The target is a TetR-like C-terminal domain-containing protein from Actinomycetes.

Target sequence: MFTHIVDLPFATAEAPPALQEAFGELRETVRPLVRDDETEADLEALTEVFWGGLHGLVTLTRNGRFRPEHHDRRMALLLDRLSR

Starting minibinder sequence: MSEEARREIIRDIARSLFVIAEGSEEEIERKAEELIEKAKRGLDEEERREVEEAGERVKRAIREAEPEDRRDIFIAFAGRLLGFFLEAAEAAEQ

Predicted complex (target, then binder):
Amino acid sequence: MFTHIVDLPFATAEAPPALQEAFGELRETVRPLVRDDETEADLEALTEVFWGGLHGLVTLTRNGRFRPEHHDRRMALLLDRLSR
Amino acid sequence: MSEEARREIIRDIARSLFVIAEGSEEEIERKAEELIEKAKRGLDEEERREVEEAGERVKRAIREAEPEDRRDIFIAFAGRLLGFFLEAAEAAEQ
């Protein structure tokens, strides 16, 4: 199978359809934050960074790896850095 | 809406992610519905309609997904909702 890497809606074509759709929704939310000198590949990567950041916050909190008192601060920093 | 109210809604959304980290996959659809209602408190009428439409797609997606995928879908949706408040927070901080 051949696909253009920039045109892929998700990193793997084997991702469940519901997950591909959710990623696409997230991409469109991130698109306005992409800078003038950034490409579609940068948009894809930034979307993965945001989703990965949210996943990491959830997973590492679930596994007890994070200081509880930093929860609100971690989220605020993630959102602040994403929107700059 | 006041800046305090906006920050409180953002914190509520963020804390829903924490609750989901400890919750069962059986409850994820119900938690998604609760999150939608929280987010709507901070949105104008056009944004509320958009969130309701997206919320129905997400609830269907969660229902149809394998249990192990449901939390990932919820996390992406929470990110989408946070997006409505990122742009406004940016403007308020300038």
């Amino acid at each position: 199978m051949f696909t253009h890497i920039v045109d892929l809606p998700f990193a793997t074509a084997e991702a469940p359809p519901a997950l591909q759709e959710a990623f696409g929704e997230l991409r469109e939310t991130v698109r306005p934050l992409v800078r003038d000198d950034e490409t579609e590949a940068d948009l894809e990567a930034l979307t993965e960074v945001f989703w990965g950041g949210l996943h990491g916050l959830v997973t590492l909190t679930r596994n007890g790896r994070f200081r509880p008192e930093h929860h609100d601060r971690r989220m605020a920093l993630l959102l602040d850095r994403l929107s700059r | 809406m006041s800046e305090e109210a906006r920050r409180e809604i953002i914190r509520d959304i963020a804390r829903s992610l924490f609750v989901i980290a400890e919750g069962s996959e059986e409850e994820i659809e119900r938690k998604a519905e609760e999150l939608i209602e929280k987010a709507k408190r901070g949105l104008d009428e056009e944004e509320r309609r958009e969130v309701e439409e997206a919320g129905e797609r997400v609830k269907r997606a969660i229902r149809e997904a394998e249990p192990e995928d449901r939390r990932d879908i919820f996390i992406a949706f929470a990110g989408r909702l946070l997006g409505f408040f990122l742009e406004a927070a940016e403007a308020a901080e300038q």

All structures and binding effects described here are computed, and none has been measured.

## Round 1: I75→F

Binder I75, in helix 4, lies against L54, H55 and V58 of the target and is replaced by phenylalanine. The two designs rank about level, so isoleucine stays. The ring keeps H55 and V58 but loses L54, and with small gains and losses elsewhere, the extra bulk appears to bring no net benefit.

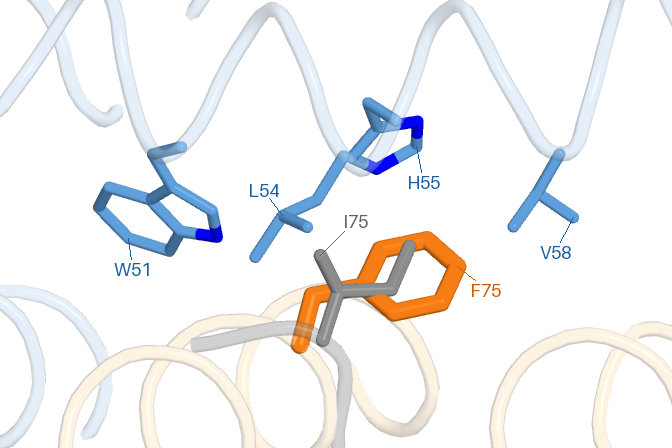
I75→F beside target W51, L54, H55 and V58, with the old side chain in gray, the new one in orange and target residues in blue. Only one of the repeated predictions is pictured each time, with dashes for its possible hydrogen bonds; the text follows the consensus of the predictions, so the two can differ.

## Round 2: G79→L

Binder G79, also in helix 4, only grazes target L26, T29, F50 and L54. A leucine here is predicted to destabilize the complex severely and is discarded. The model finds no reliable placement for the variant, perhaps because the helix sits too close to the target to admit a large side chain.

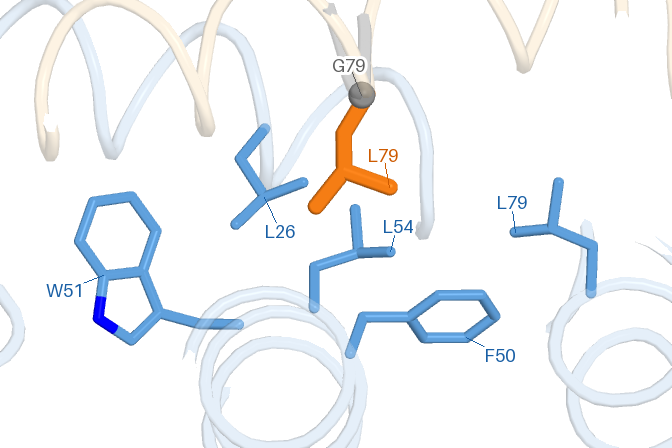
G79→L with target L26, F50, W51, L54 and L79.

## Round 3: D72→R

The mutation puts arginine in place of binder D72, a helix 4 residue that hydrogen-bonds to target H55. The variant ranks far worse, and aspartate is retained. Its binding mode is uncertain, but a long, positive side chain is probably a poor substitute for a short hydrogen-bond acceptor.

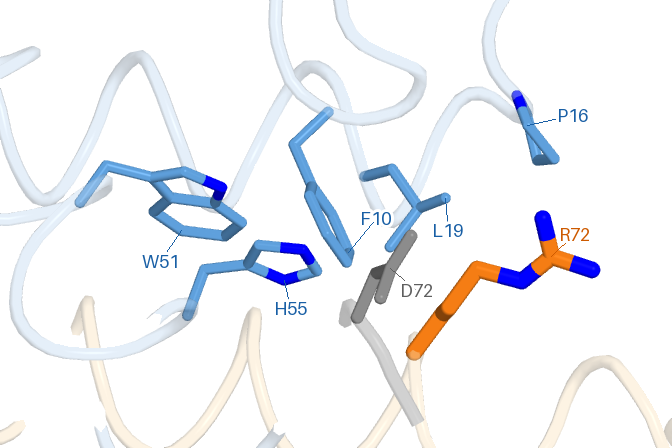
D72→R with target L19, W51 and H55.

## Round 4: L82→Q

Glutamine replaces binder L82, which rests on target L79 from helix 4. By the model, this variant is much less likely to bind, and it is dropped. No dependable pose emerges. The likely cost is that of placing a polar amide against a hydrophobic surface.

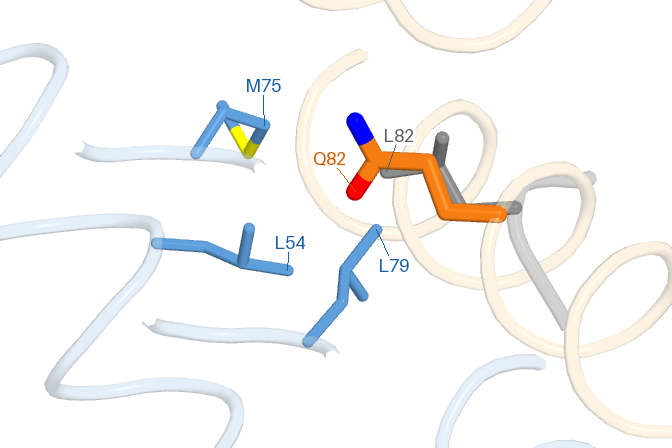
L82→Q with target L54, M75 and L79.

## Round 5: F18→T

Binder F18, in helix 1, contacts target T61 and H71 and is changed to threonine. The predicted effect is neutral, leaving the starting design in place. Threonine touches the same residues and adds a hydrogen bond to H71, which may offset the loss of the ring.

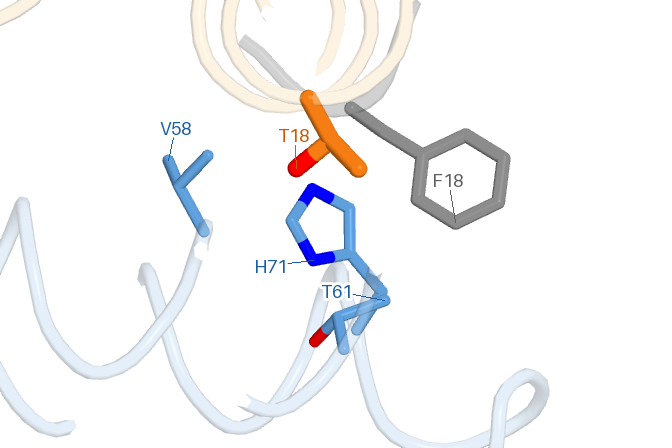
F18→T with target V58, T61 and H71.

## Round 6: G83→Q

Binder G83 makes only glancing contact with target T29, and here it becomes glutamine. The variant comes out behind in the prediction and is set aside. It cannot be placed with confidence, though crowding by the added side chain is a plausible cause.

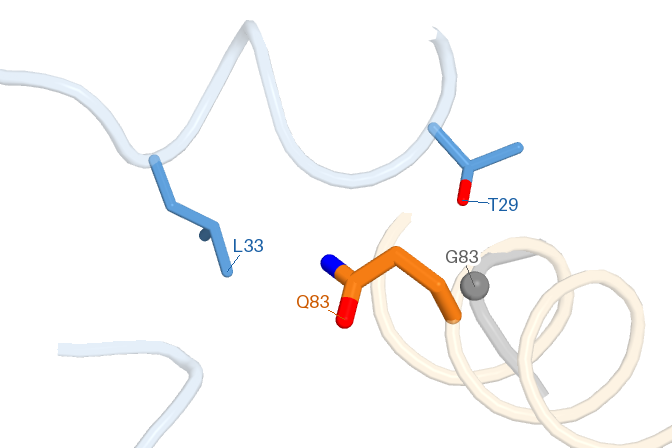
G83→Q with target T29 and L33.

## Round 7: L43→R

Arginine is substituted for binder L43, a loop residue with no consistent contact with the target. The predicted effect is negative, so leucine remains. The variant has no well-defined pose, and interface contacts do not explain the result. The leucine may help support the binder's own fold.

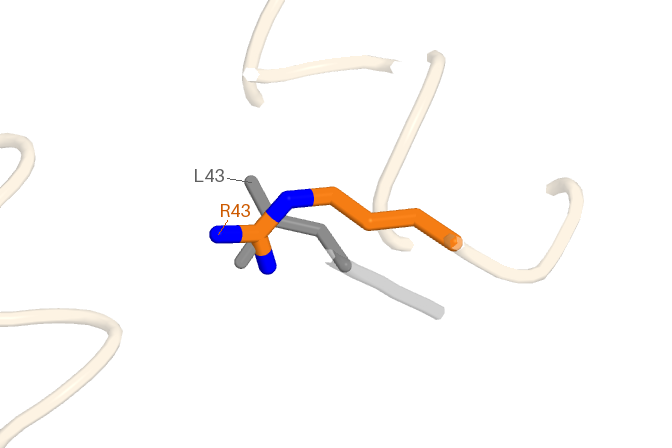
L43→R, with no target residue close enough to be drawn.

## Round 8: I73→K

Binder I73, in helix 4, covers target A18 and L19 and is exchanged for lysine. The design falls far behind in the prediction and is not pursued. The model cannot settle on a complex, probably because this nonpolar patch offers nothing to compensate a charge.

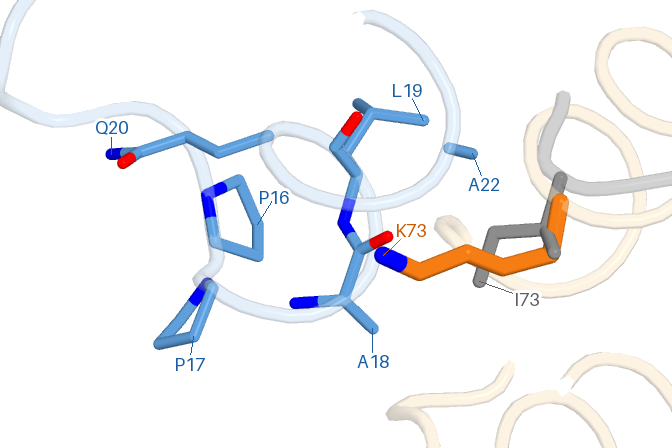
I73→K, laid onto the earlier design's pose, with target P16, A18, L19 and A22.

## Round 9: A21→I

In the loop after helix 1, binder A21 touches target V58 and R62, and its backbone hydrogen-bonds to R62. With isoleucine here the design ranks worse, and the mutation is discarded. No reliable pose is found. A bulky, branched hydrophobe may fit badly beside the charged arginine.

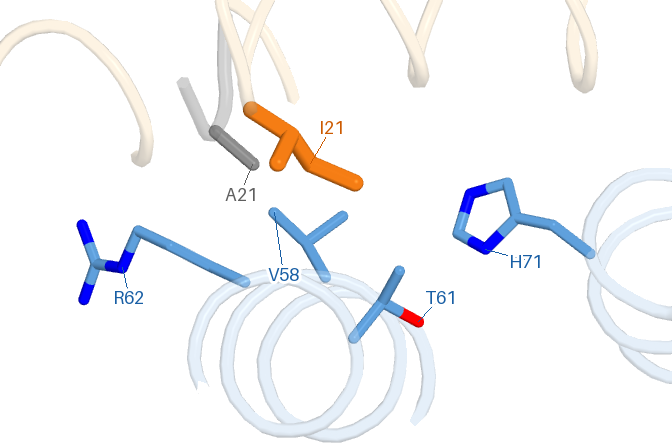
A21→I with target V58, T61, R62 and H71.

## Round 10: A21→D

The same binder alanine, next to target V58 and R62, now becomes aspartate. The mutation is predicted to stabilize the complex, and this variant becomes the best design so far. A salt bridge to R62 replaces the alanine's contacts. Elsewhere, binder R71 gains a hydrogen bond to target T59, and binder D72 a backbone hydrogen bond to target W51. Together with the isoleucine result, this suggests that the site rewards complementary charge over hydrophobic bulk.

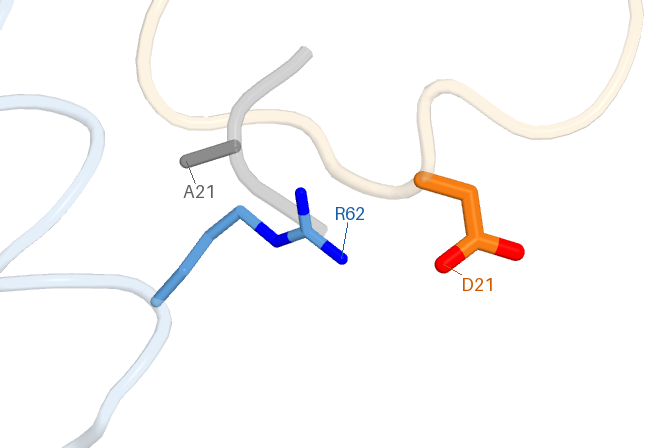
A21→D with target R62, the old binder laid onto the new pose.

## Round 11: F18→Y

In the design carrying D21, a hydroxyl is added to binder F18, the ring lying against target T61 and H71. The variant ranks better and is carried forward. Tyrosine rests on target L57, V58 and T61, while binder R71 is no longer close to the like-charged target R62. Either shift could contribute, but no hydrogen bond from the hydroxyl to the target appears.

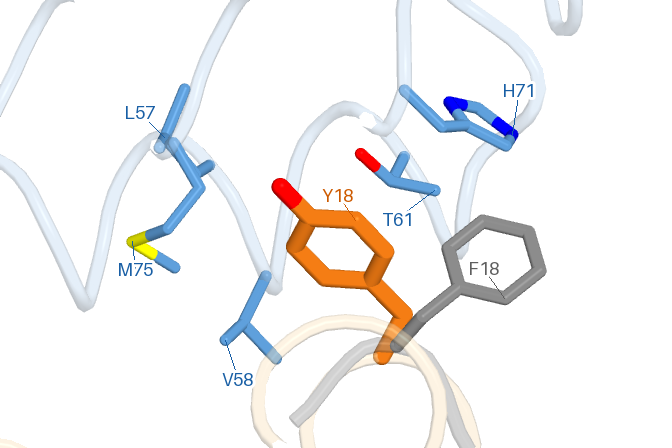
F18→Y with target L57, V58, T61, H71 and M75.

## Round 12: L86→F

Binder L86, in the loop after helix 4, now contacts target L33, L79 and L82. Changing it to phenylalanine has a large positive predicted effect, and the mutation joins D21 and Y18 in the best design so far. The ring keeps those contacts and extends to target T29, F50 and S83, apparently filling a mostly hydrophobic pocket more completely. Binder A76 also gains contact with target W51, although binder R71 is again near target R62.

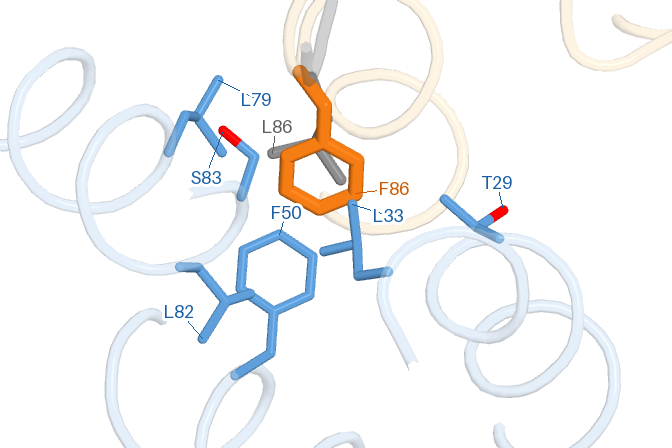
L86→F with target T29, L33, F50, L79, L82 and S83.

## Round 13: I10→M

Methionine replaces binder I10, which sits in helix 1 against target M75, A76 and L79. The variant ranks much worse, so isoleucine is kept. Of those contacts, methionine holds only L79, and the salt bridges from binder R6 and R7 to target D80 disappear. The branched isoleucine may seat this end of the helix in a way that a flexible chain cannot.

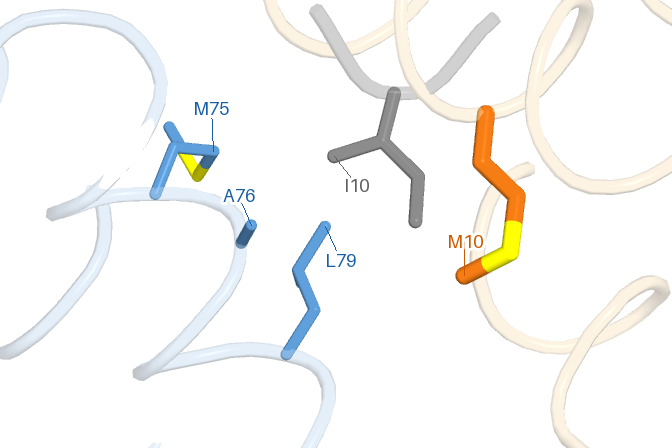
I10→M with target M75, A76 and L79.

## Round 14: R80→H

Binder R80, in helix 4, lies along target E25 and forms a salt bridge with it. Histidine in its place leaves the prediction essentially unchanged and is not adopted. It hydrogen-bonds to E25, which suggests that a polar partner can serve about as well as a fully charged one.

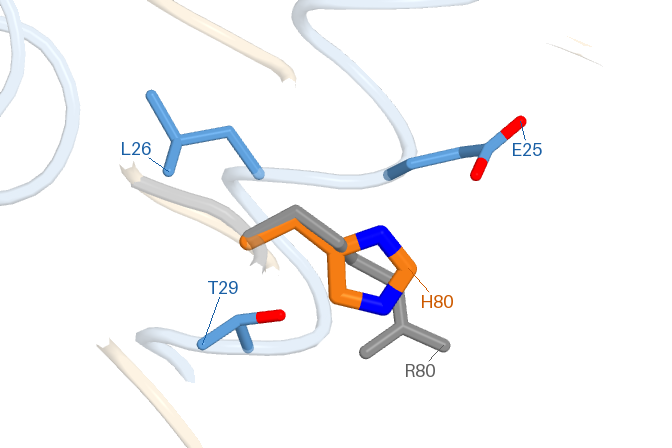
R80→H with target E25, L26 and T29.

## Round 15: Y18→F

Binder Y18, which in the best design so far touches target L57, V58, T61 and M75, is returned to phenylalanine. This is predicted to destabilize the complex greatly, and tyrosine stays. Phenylalanine keeps all these contacts and adds target H71, so packing does not explain the drop. The backbone hydrogen bond from binder I20 to target R62 is lost, hinting that the hydroxyl indirectly helps position the adjoining loop.

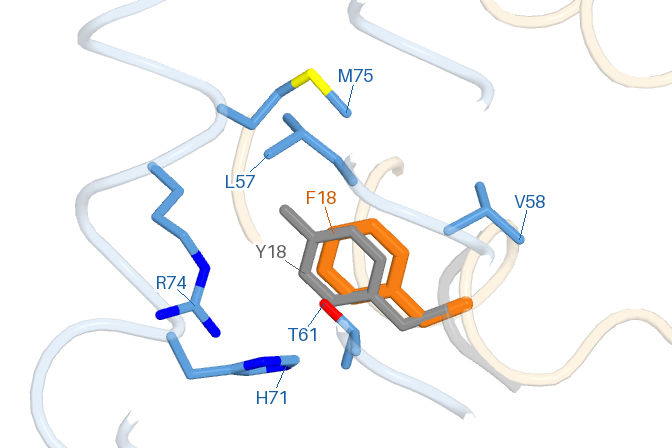
Y18→F with target L57, V58, T61, H71 and M75.

## Round 16: R57→A

Binder R57 reaches from helix 3 to form a salt bridge with target E25, and is cut back to alanine. The variant is about as likely to bind, by the model, and arginine is left in place. Alanine makes no lasting target contact. The bridge may be dispensable because binder R80 also pairs with E25.

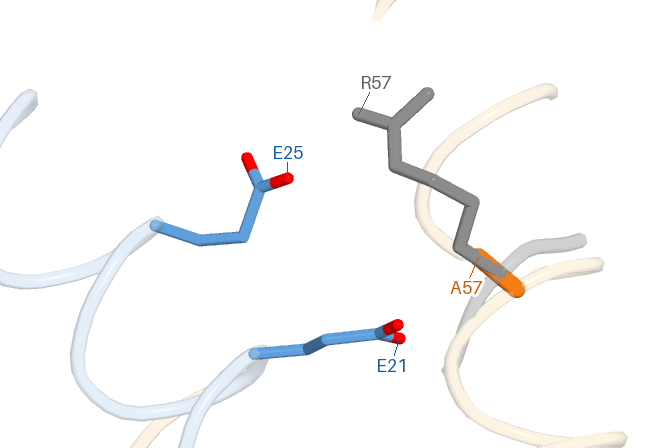
R57→A with target E21 and E25.

## Round 17: I20→V

Binder I20, whose backbone hydrogen-bonds to target R62, is shortened to valine. The design comes out neither ahead nor behind, so the best design so far stands. The bond persists, as is reasonable for an interaction made by the main chain.

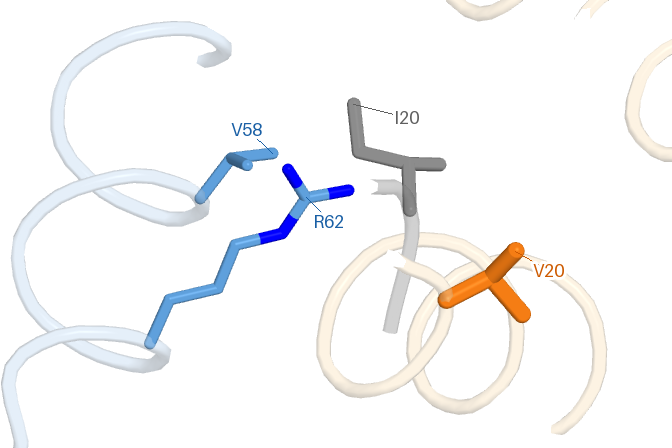
I20→V with target V58 and R62.

## Round 18: R15→N

Asparagine replaces binder R15, a helix 1 residue salt-bridged to target D72. The ranking hardly moves, and the mutation is not kept. Asparagine hydrogen-bonds to target H71 instead, so one polar contact seems to stand in for another.

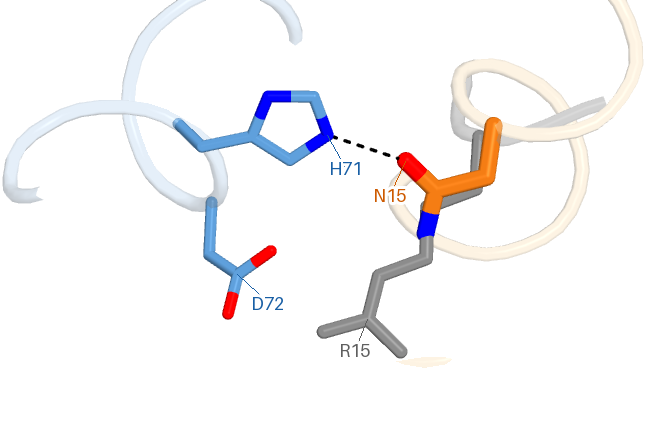
R15→N with target H71 and D72.

## Round 19: Y18→N

Binder Y18, against target L57, V58, T61 and M75, is changed to asparagine. The predicted effect is strongly negative, and tyrosine is retained. Asparagine touches and hydrogen-bonds to target H71 but gives up the tyrosine's contacts. Since threonine only matched phenylalanine, and both phenylalanine and asparagine fall well short of tyrosine, the advantage seems to require the ring and hydroxyl together.

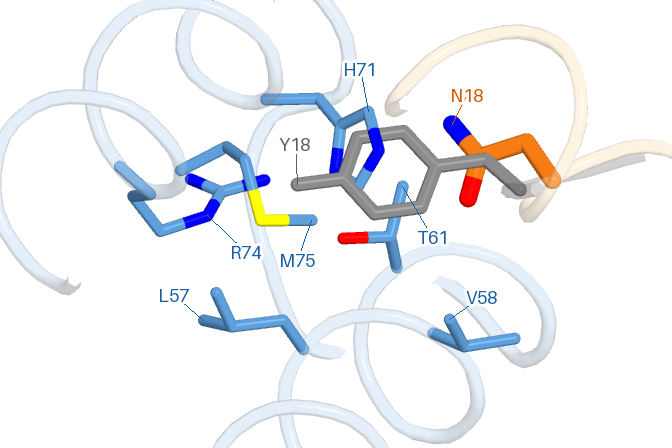
Y18→N with target L57, V58, T61, H71 and M75.

## The final design and the target's preferences

The best design overall is that of round 12, carrying F18→Y, A21→D and L86→F. It ranks far better than the starting design, and its interface is predicted with confidence.

Final sequence: MSEEARREIIRDIARSLYVIDEGSEEEIERKAEELIEKAKRGLDEEERREVEEAGERVKRAIREAEPEDRRDIFIAFAGRLLGFFFEAAEAAEQ

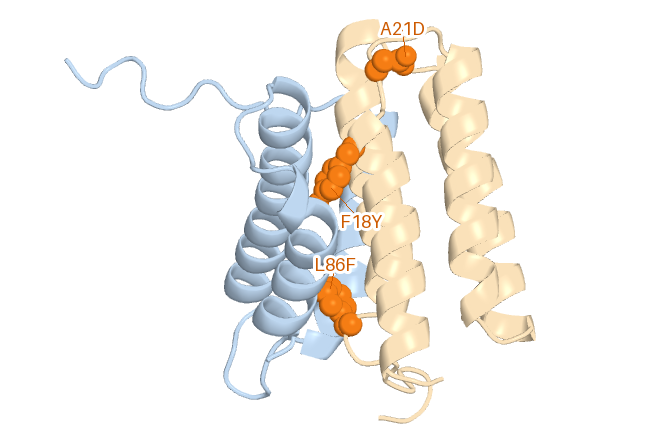
The whole final complex, with the target in pale blue, the binder in pale orange and the side chains that differ from the start as orange spheres.

The predictions favor a largely hydrophobic interface built from binder helices 1 and 4 and the loops that follow them. Phenylalanine suits binder position 86, in the pocket around target L33, F50, L79 and L82. Tyrosine is the preferred residue among those tried at position 18, over target L57, V58, T61 and M75. The binder's I10, I73 and L82 are best preserved, since methionine, lysine and glutamine, respectively, each carry a large predicted penalty.

Among polar positions, the model favors aspartate at binder 72, facing target H55, and at binder 21, near target R62. In the final model, however, it is the neighboring binder E22 that bridges to R62, so the preference may be for an acidic loop more than for one specific pair. Binder positions 15, 20, 57, 75 and 80 each tolerate the substitution tried, without gain.

The predictions argue against large side chains in place of binder G79 and G83, a bulky hydrophobe at position 21, and positive charge at 72, 73 or even 43, away from the interface. Of the enlargements tried, the one they reward most extends an existing hydrophobic contact into a pocket that appears to have room for it.